Student: The target is the HTH-type transcriptional regulator GlnR: MSLSKITAHMVKIDPDMPLYSIGVVEDILGIPQRILRTYEEKGVIRPSRSDTNRRLYSQTDLSKIQYVHYLTHIKKVNLSGVKEIFDLLGKIPAEAREIILAESEQEIQALSEEKKKILHEGAEDIEKEILTK

The starting nanobody, numbered sequentially along its chain, is: QVQLQESGGGLVQAGGSLRLSCAASRSLSINTTMNWYRQPPGMQRELVATIIVDDIAGYADSVKGRFTISRDRARNTVYLQMNSLKPEDTGVYYCNAAVTWPFGPDTYEYWGQGTQVTVSS

Tutor: The structures and binding effects here, however plausible, are computed rather than measured.

Student: The first variant makes the CDR3 replacements T100R and W101I. T100 grazes target P15, while W101 lies against target L89, R97 and L101. Which better describes it, a stronger or weaker binder than the starting design?

Tutor: Stronger, by prediction, so it becomes the incumbent. R100 contacts target P15 and T60 and forms a salt bridge with D16, while I101 meets target A94, R97 and E98. The charge pairing plausibly helps, but neither replacement can take sole credit.

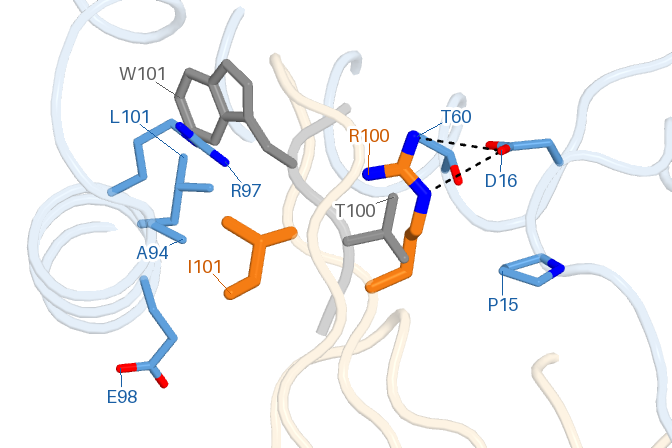
T100R and W101I near target D16, R97 and E98, with old side chains gray, new ones orange and target residues blue. Here and below, any dashes link polar atoms that lie close in one sampled model; the description keeps to bonds found in a majority of the models.

Student: Next come V53I in CDR2 and R100T. V53 touches target Y20, I28, Q59 and L62, with backbone hydrogen bonds to Y20 and Q59; R100 pairs with target D16. Is this a poorer binder than the incumbent?

Tutor: Yes, it is predicted to be poorer. I53 keeps those neighbours but drops the Q59 bond. T100 gains a backbone hydrogen bond with target S63 but forfeits the salt bridge. Either loss could matter.

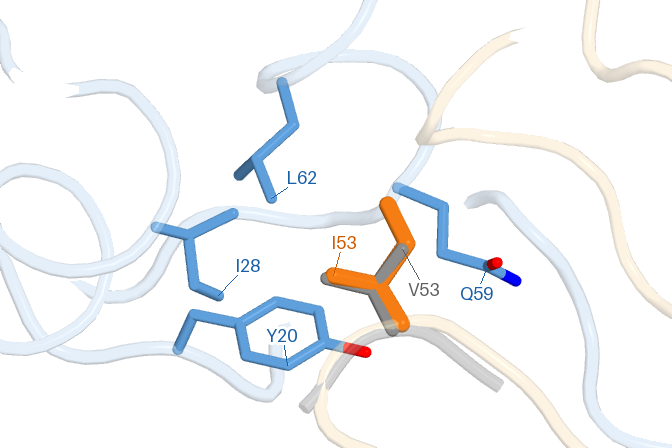
V53I beside target Y20, I28, Q59 and L62.

Student: Take S27Y in CDR1 and Y59F in CDR2. S27 skims target Q109, and Y59 skims target M10 and V11. Does this variant bind less well?

Tutor: Yes, less well in the prediction. Y27 rests against target E105, Q106 and Q109, hydrogen-bonding to E105 and Q109, while F59 stays peripheral. Binder T50 and V53 lose some packing, but the contacts don't clearly explain the decline.

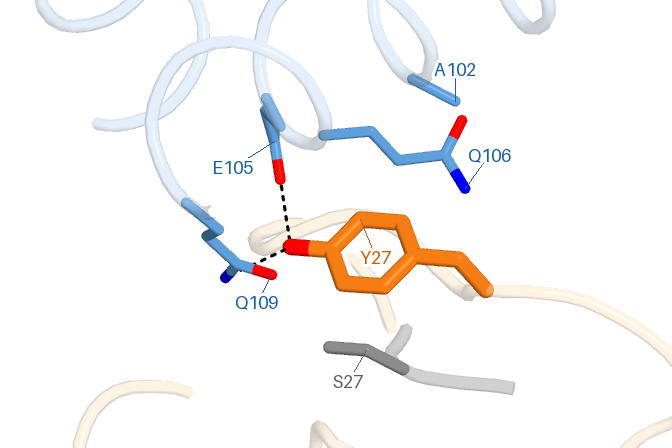
S27Y near target E105, Q106 and Q109.

Student: Now D54G in CDR2 joins I101W. D54 leans on target I28, and I101 on target A94, R97 and E98. Does binding match, exceed or fall short of the incumbent's?

Tutor: Predicted binding about matches it, so the incumbent stays. G54 hardly reaches I28. W101 regains target L89 and L101, while binder P102 loses its backbone hydrogen bond to R97. Gains and losses may cancel.

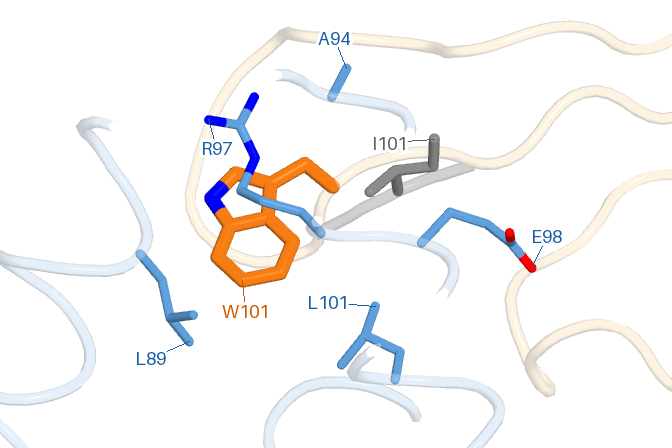
I101W among target L89, R97 and L101.

Student: Consider V53F with G104I in CDR3. V53 nestles among target Y20, I28, Q59 and L62, and G104 brushes target R97. What happens to binding?

Tutor: Decline, and a large one by prediction. No reliable pose emerges, so new contacts cannot be described. Phenylalanine might crowd the site, or isoleucine might disrupt a loop shape that needs glycine.

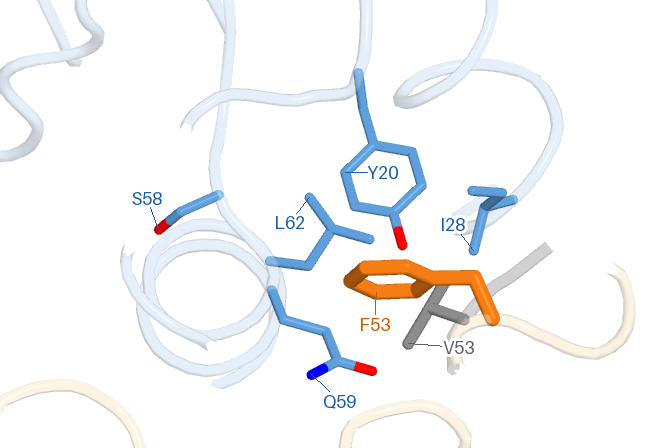
V53F laid onto the earlier design's pose, near target Y20, Q59 and L62.

Student: Next is V53G with F103W in CDR3. V53 occupies that same site, and F103 contacts target K64, F86 and L89. Weaker or stronger?

Tutor: Weaker, as modelled. W103 adds target Y67 and L101, but G53 gives up valine's packing and backbone bonds. Emptying that largely hydrophobic site may cost more than the larger ring offers, though tryptophan could also be at fault.

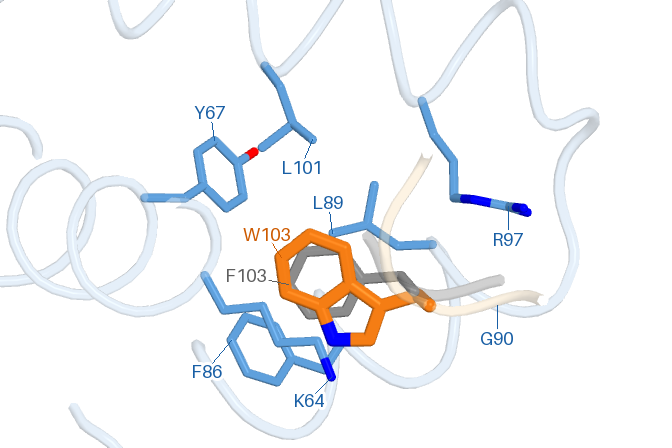
F103W among target K64, Y67, F86, L89 and L101.

Student: What about F103Q and D106Q, both in CDR3? F103 sits against target K64, F86 and L89; D106 touches target A94 and forms a salt bridge with R97. Is this a stronger or weaker binder?

Tutor: A much weaker one, by prediction. Binder Q103 touches F86 and hydrogen-bonds to its backbone, but loses K64 and L89. Binder Q106 keeps only A94. Putting a polar group on a greasy patch and removing a charge pair probably both hurt.

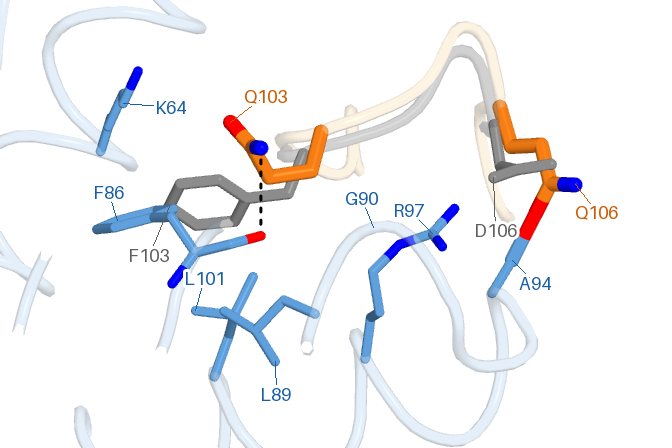
F103Q and D106Q near target F86, L89, A94 and R97.

Student: Then I52T in CDR2 accompanies R100T. I52 contacts target I13 and Q59, and R100 contacts target P15, T60 and D16. Is this a poorer binder?

Tutor: Yes, far poorer in the prediction. T52 makes only glancing contacts, and binder V53 loses its backbone bond to target Y20. T100 hydrogen-bonds to Q59, but the D16 salt bridge is gone. Lost hydrophobic packing may compound the lost charge pairing.

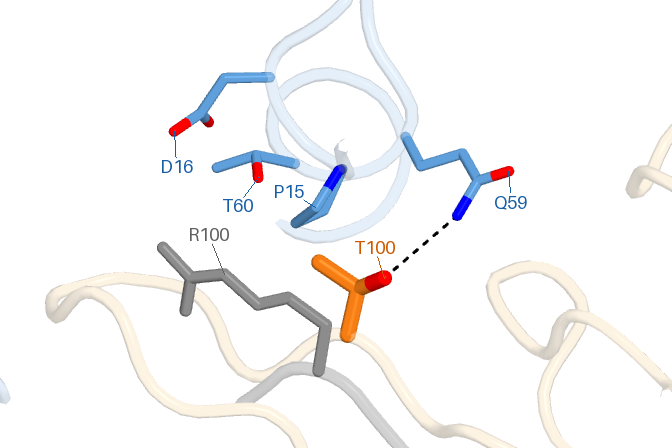
R100T near target P15, D16, Q59 and T60.

Student: Try T50V in CDR2 with F103L. T50 touches target V11 and I13, and F103 touches target K64, F86 and L89. Does it bind less well?

Tutor: Yes, it is expected to bind less well. V50 keeps only I13, while L103 holds F86 and L89 but trades K64 for R97. Leucine may fill this site less well than a flat ring, though T50V clouds that inference.

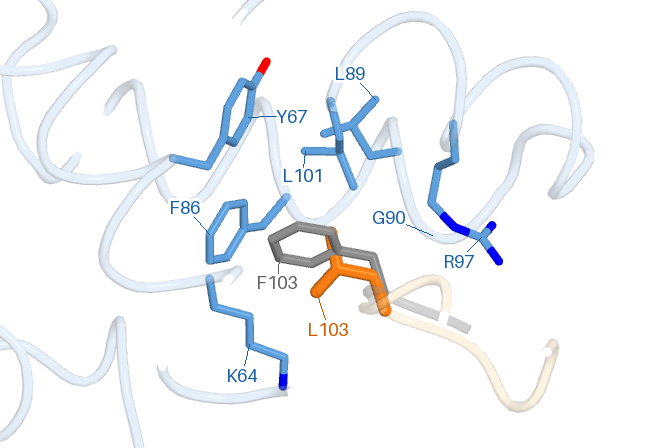
F103L among target K64, F86, L89 and R97.

Student: Now D54G comes with V99G in CDR3. D54 rests on target I28, and V99 has no lasting target contact. Does binding match, exceed or fall short of the incumbent's?

Tutor: Predicted binding exceeds it, and both replacements carry forward. The glycines merely brush target I28 and P15, respectively. Binder I30 gains target Q66, while binder L47 and T50 shift to target M10. Glycine may let the loops settle differently, but the contacts offer no clear explanation.

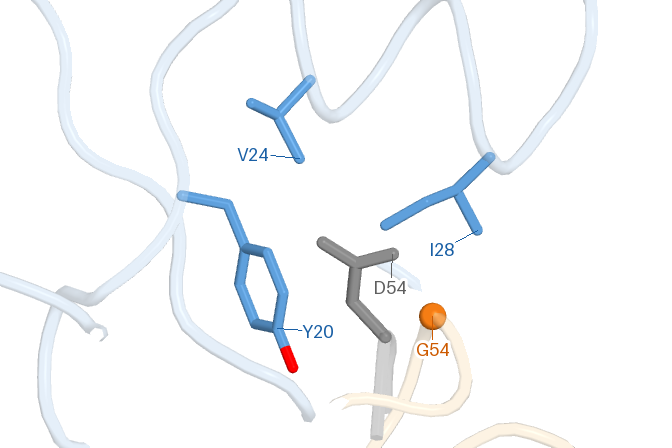
D54G near target Y20, V24 and I28.

Student: Next are A57T and G58N in CDR2. A57 grazes target T7, and G58 grazes target T7 and M10. What is the effect on binding?

Tutor: Negligible, by prediction, so neither is kept. T57 makes no steady contact, while N58 settles against M10. This edge of the interface seems tolerant.

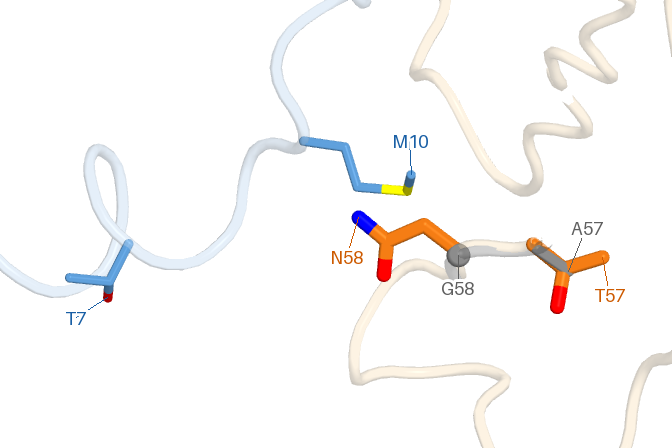
A57T and G58N near target T7 and M10.

Student: Consider N31G in CDR1 with V53P. N31 lies against target Q59 and S63. V53 now touches target I28, Q59 and L62, with backbone bonds to Y20 and Q59. Weaker or stronger?

Tutor: Stronger, as computed, making this the incumbent. G31 forms backbone hydrogen bonds with Q59 and S63. P53 keeps the Y20 bond and fits against Y20, Q59 and L62. Glycine may allow a closer approach while proline stiffens CDR2, but their contributions are not separated.

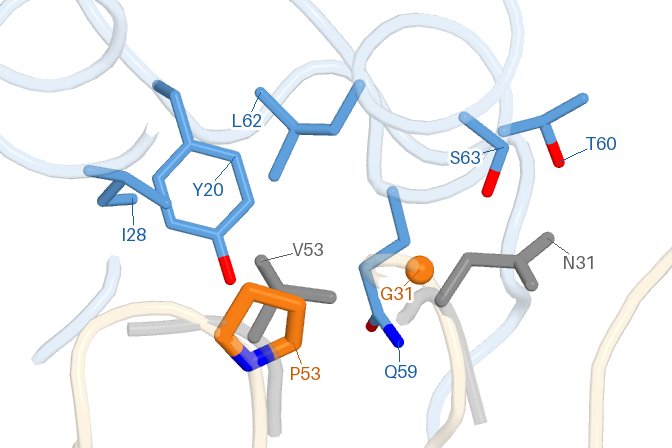
N31G and V53P near target Y20, Q59, L62 and S63.

Student: Then come G31N and I52A. G31 bonds through its backbone to target Q59 and S63, and I52 contacts target I13 and Q59. Is this a stronger or weaker binder?

Tutor: A weaker one, by prediction. N31 touches both Q59 and S63 but bonds only to Q59, and A52 scarcely reaches the target. Binder framework residue R73 also loses its salt bridge with target E105. As with threonine, a smaller residue at 52 probably leaves a gap, though G31N may contribute.

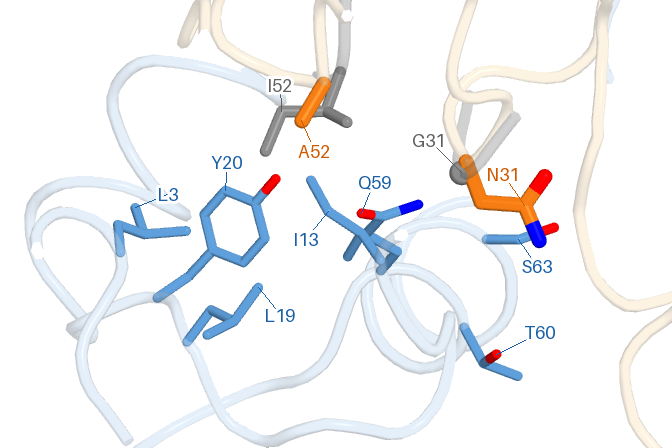
G31N and I52A near target I13, Y20, Q59 and S63.

Student: Now G31N is paired with I101W. G31 has those same backbone bonds, and I101 meets target A94, R97 and E98. Is this a poorer binder?

Tutor: Yes, poorer as modelled. N31 again lacks the S63 bond, W101 contacts target E98 and L101, and binder R26 loses its salt bridge with E98. Both G31N variants decline, whereas I101W appeared earlier in a neutral one, which casts suspicion on asparagine without isolating it.

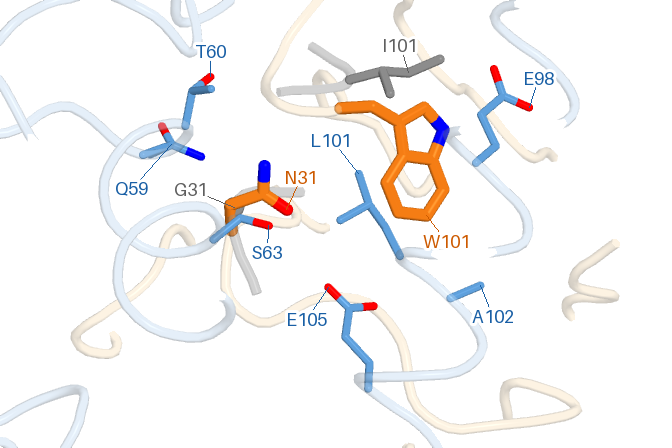
G31N and I101W near target Q59, S63, E98 and L101.

Student: Take G54K and A57I in CDR2. G54 skims target I28, and A57 skims target T7. Does this variant bind less well?

Tutor: No, about as well by prediction, so the incumbent stands. K54 reaches target V24 and I28, while I57 remains marginal. Binder I30 and R73 lose polar bonds to target E105, perhaps offsetting the added packing.

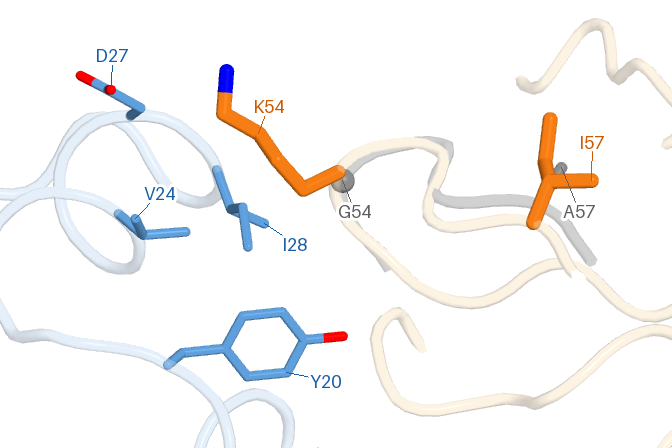
G54K and A57I, with target V24 and I28 among the residues drawn.

Student: Which design is best overall, and what does this target want?

Tutor: The best carries N31G, V53P, D54G, V99G, T100R and W101I, and is predicted to bind far better than the start, with a confidently modelled interface: QVQLQESGGGLVQAGGSLRLSCAASRSLSIGTTMNWYRQPPGMQRELVATIIPGDIAGYADSVKGRFTISRDRARNTVYLQMNSLKPEDTGVYYCNAAGRIPFGPDTYEYWGQGTQVTVSS

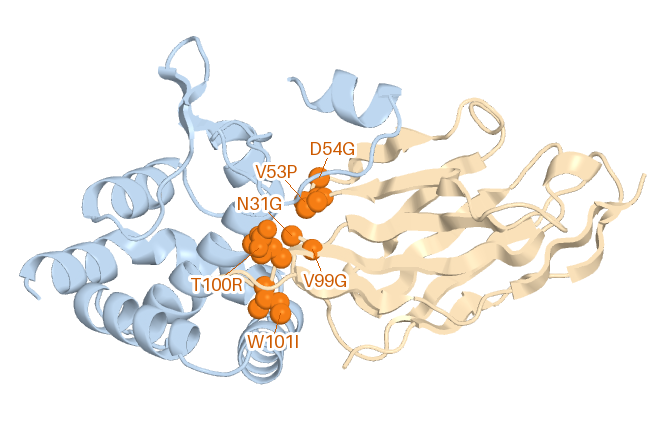
The final complex, with the target pale blue, the binder pale orange and side chains that differ from the start as orange spheres.

Tutor: The predictions favor hydrophobic anchors of fitting size: binder I30 against target L62 and its neighbours, I52 against target I13, compact P53 against target Y20 and L62, and aromatic F103 against target F86 and L89. Around these they favor complementary charges, with binder R100 facing target D16, D106 facing R97, R26 facing E98 and R73 facing E105. Glycine suits binder position 31, whose backbone bonds to target Q59 and S63. Binder positions 54, 57, 58 and 101 appear more forgiving.

They argue against shrinking binder I52, removing or greatly enlarging the side chain at 53, making 103 polar, or neutralizing 100 or 106. Because the replacements come in pairs, each preference is an inference, and extra contacts alone do not guarantee better predicted binding.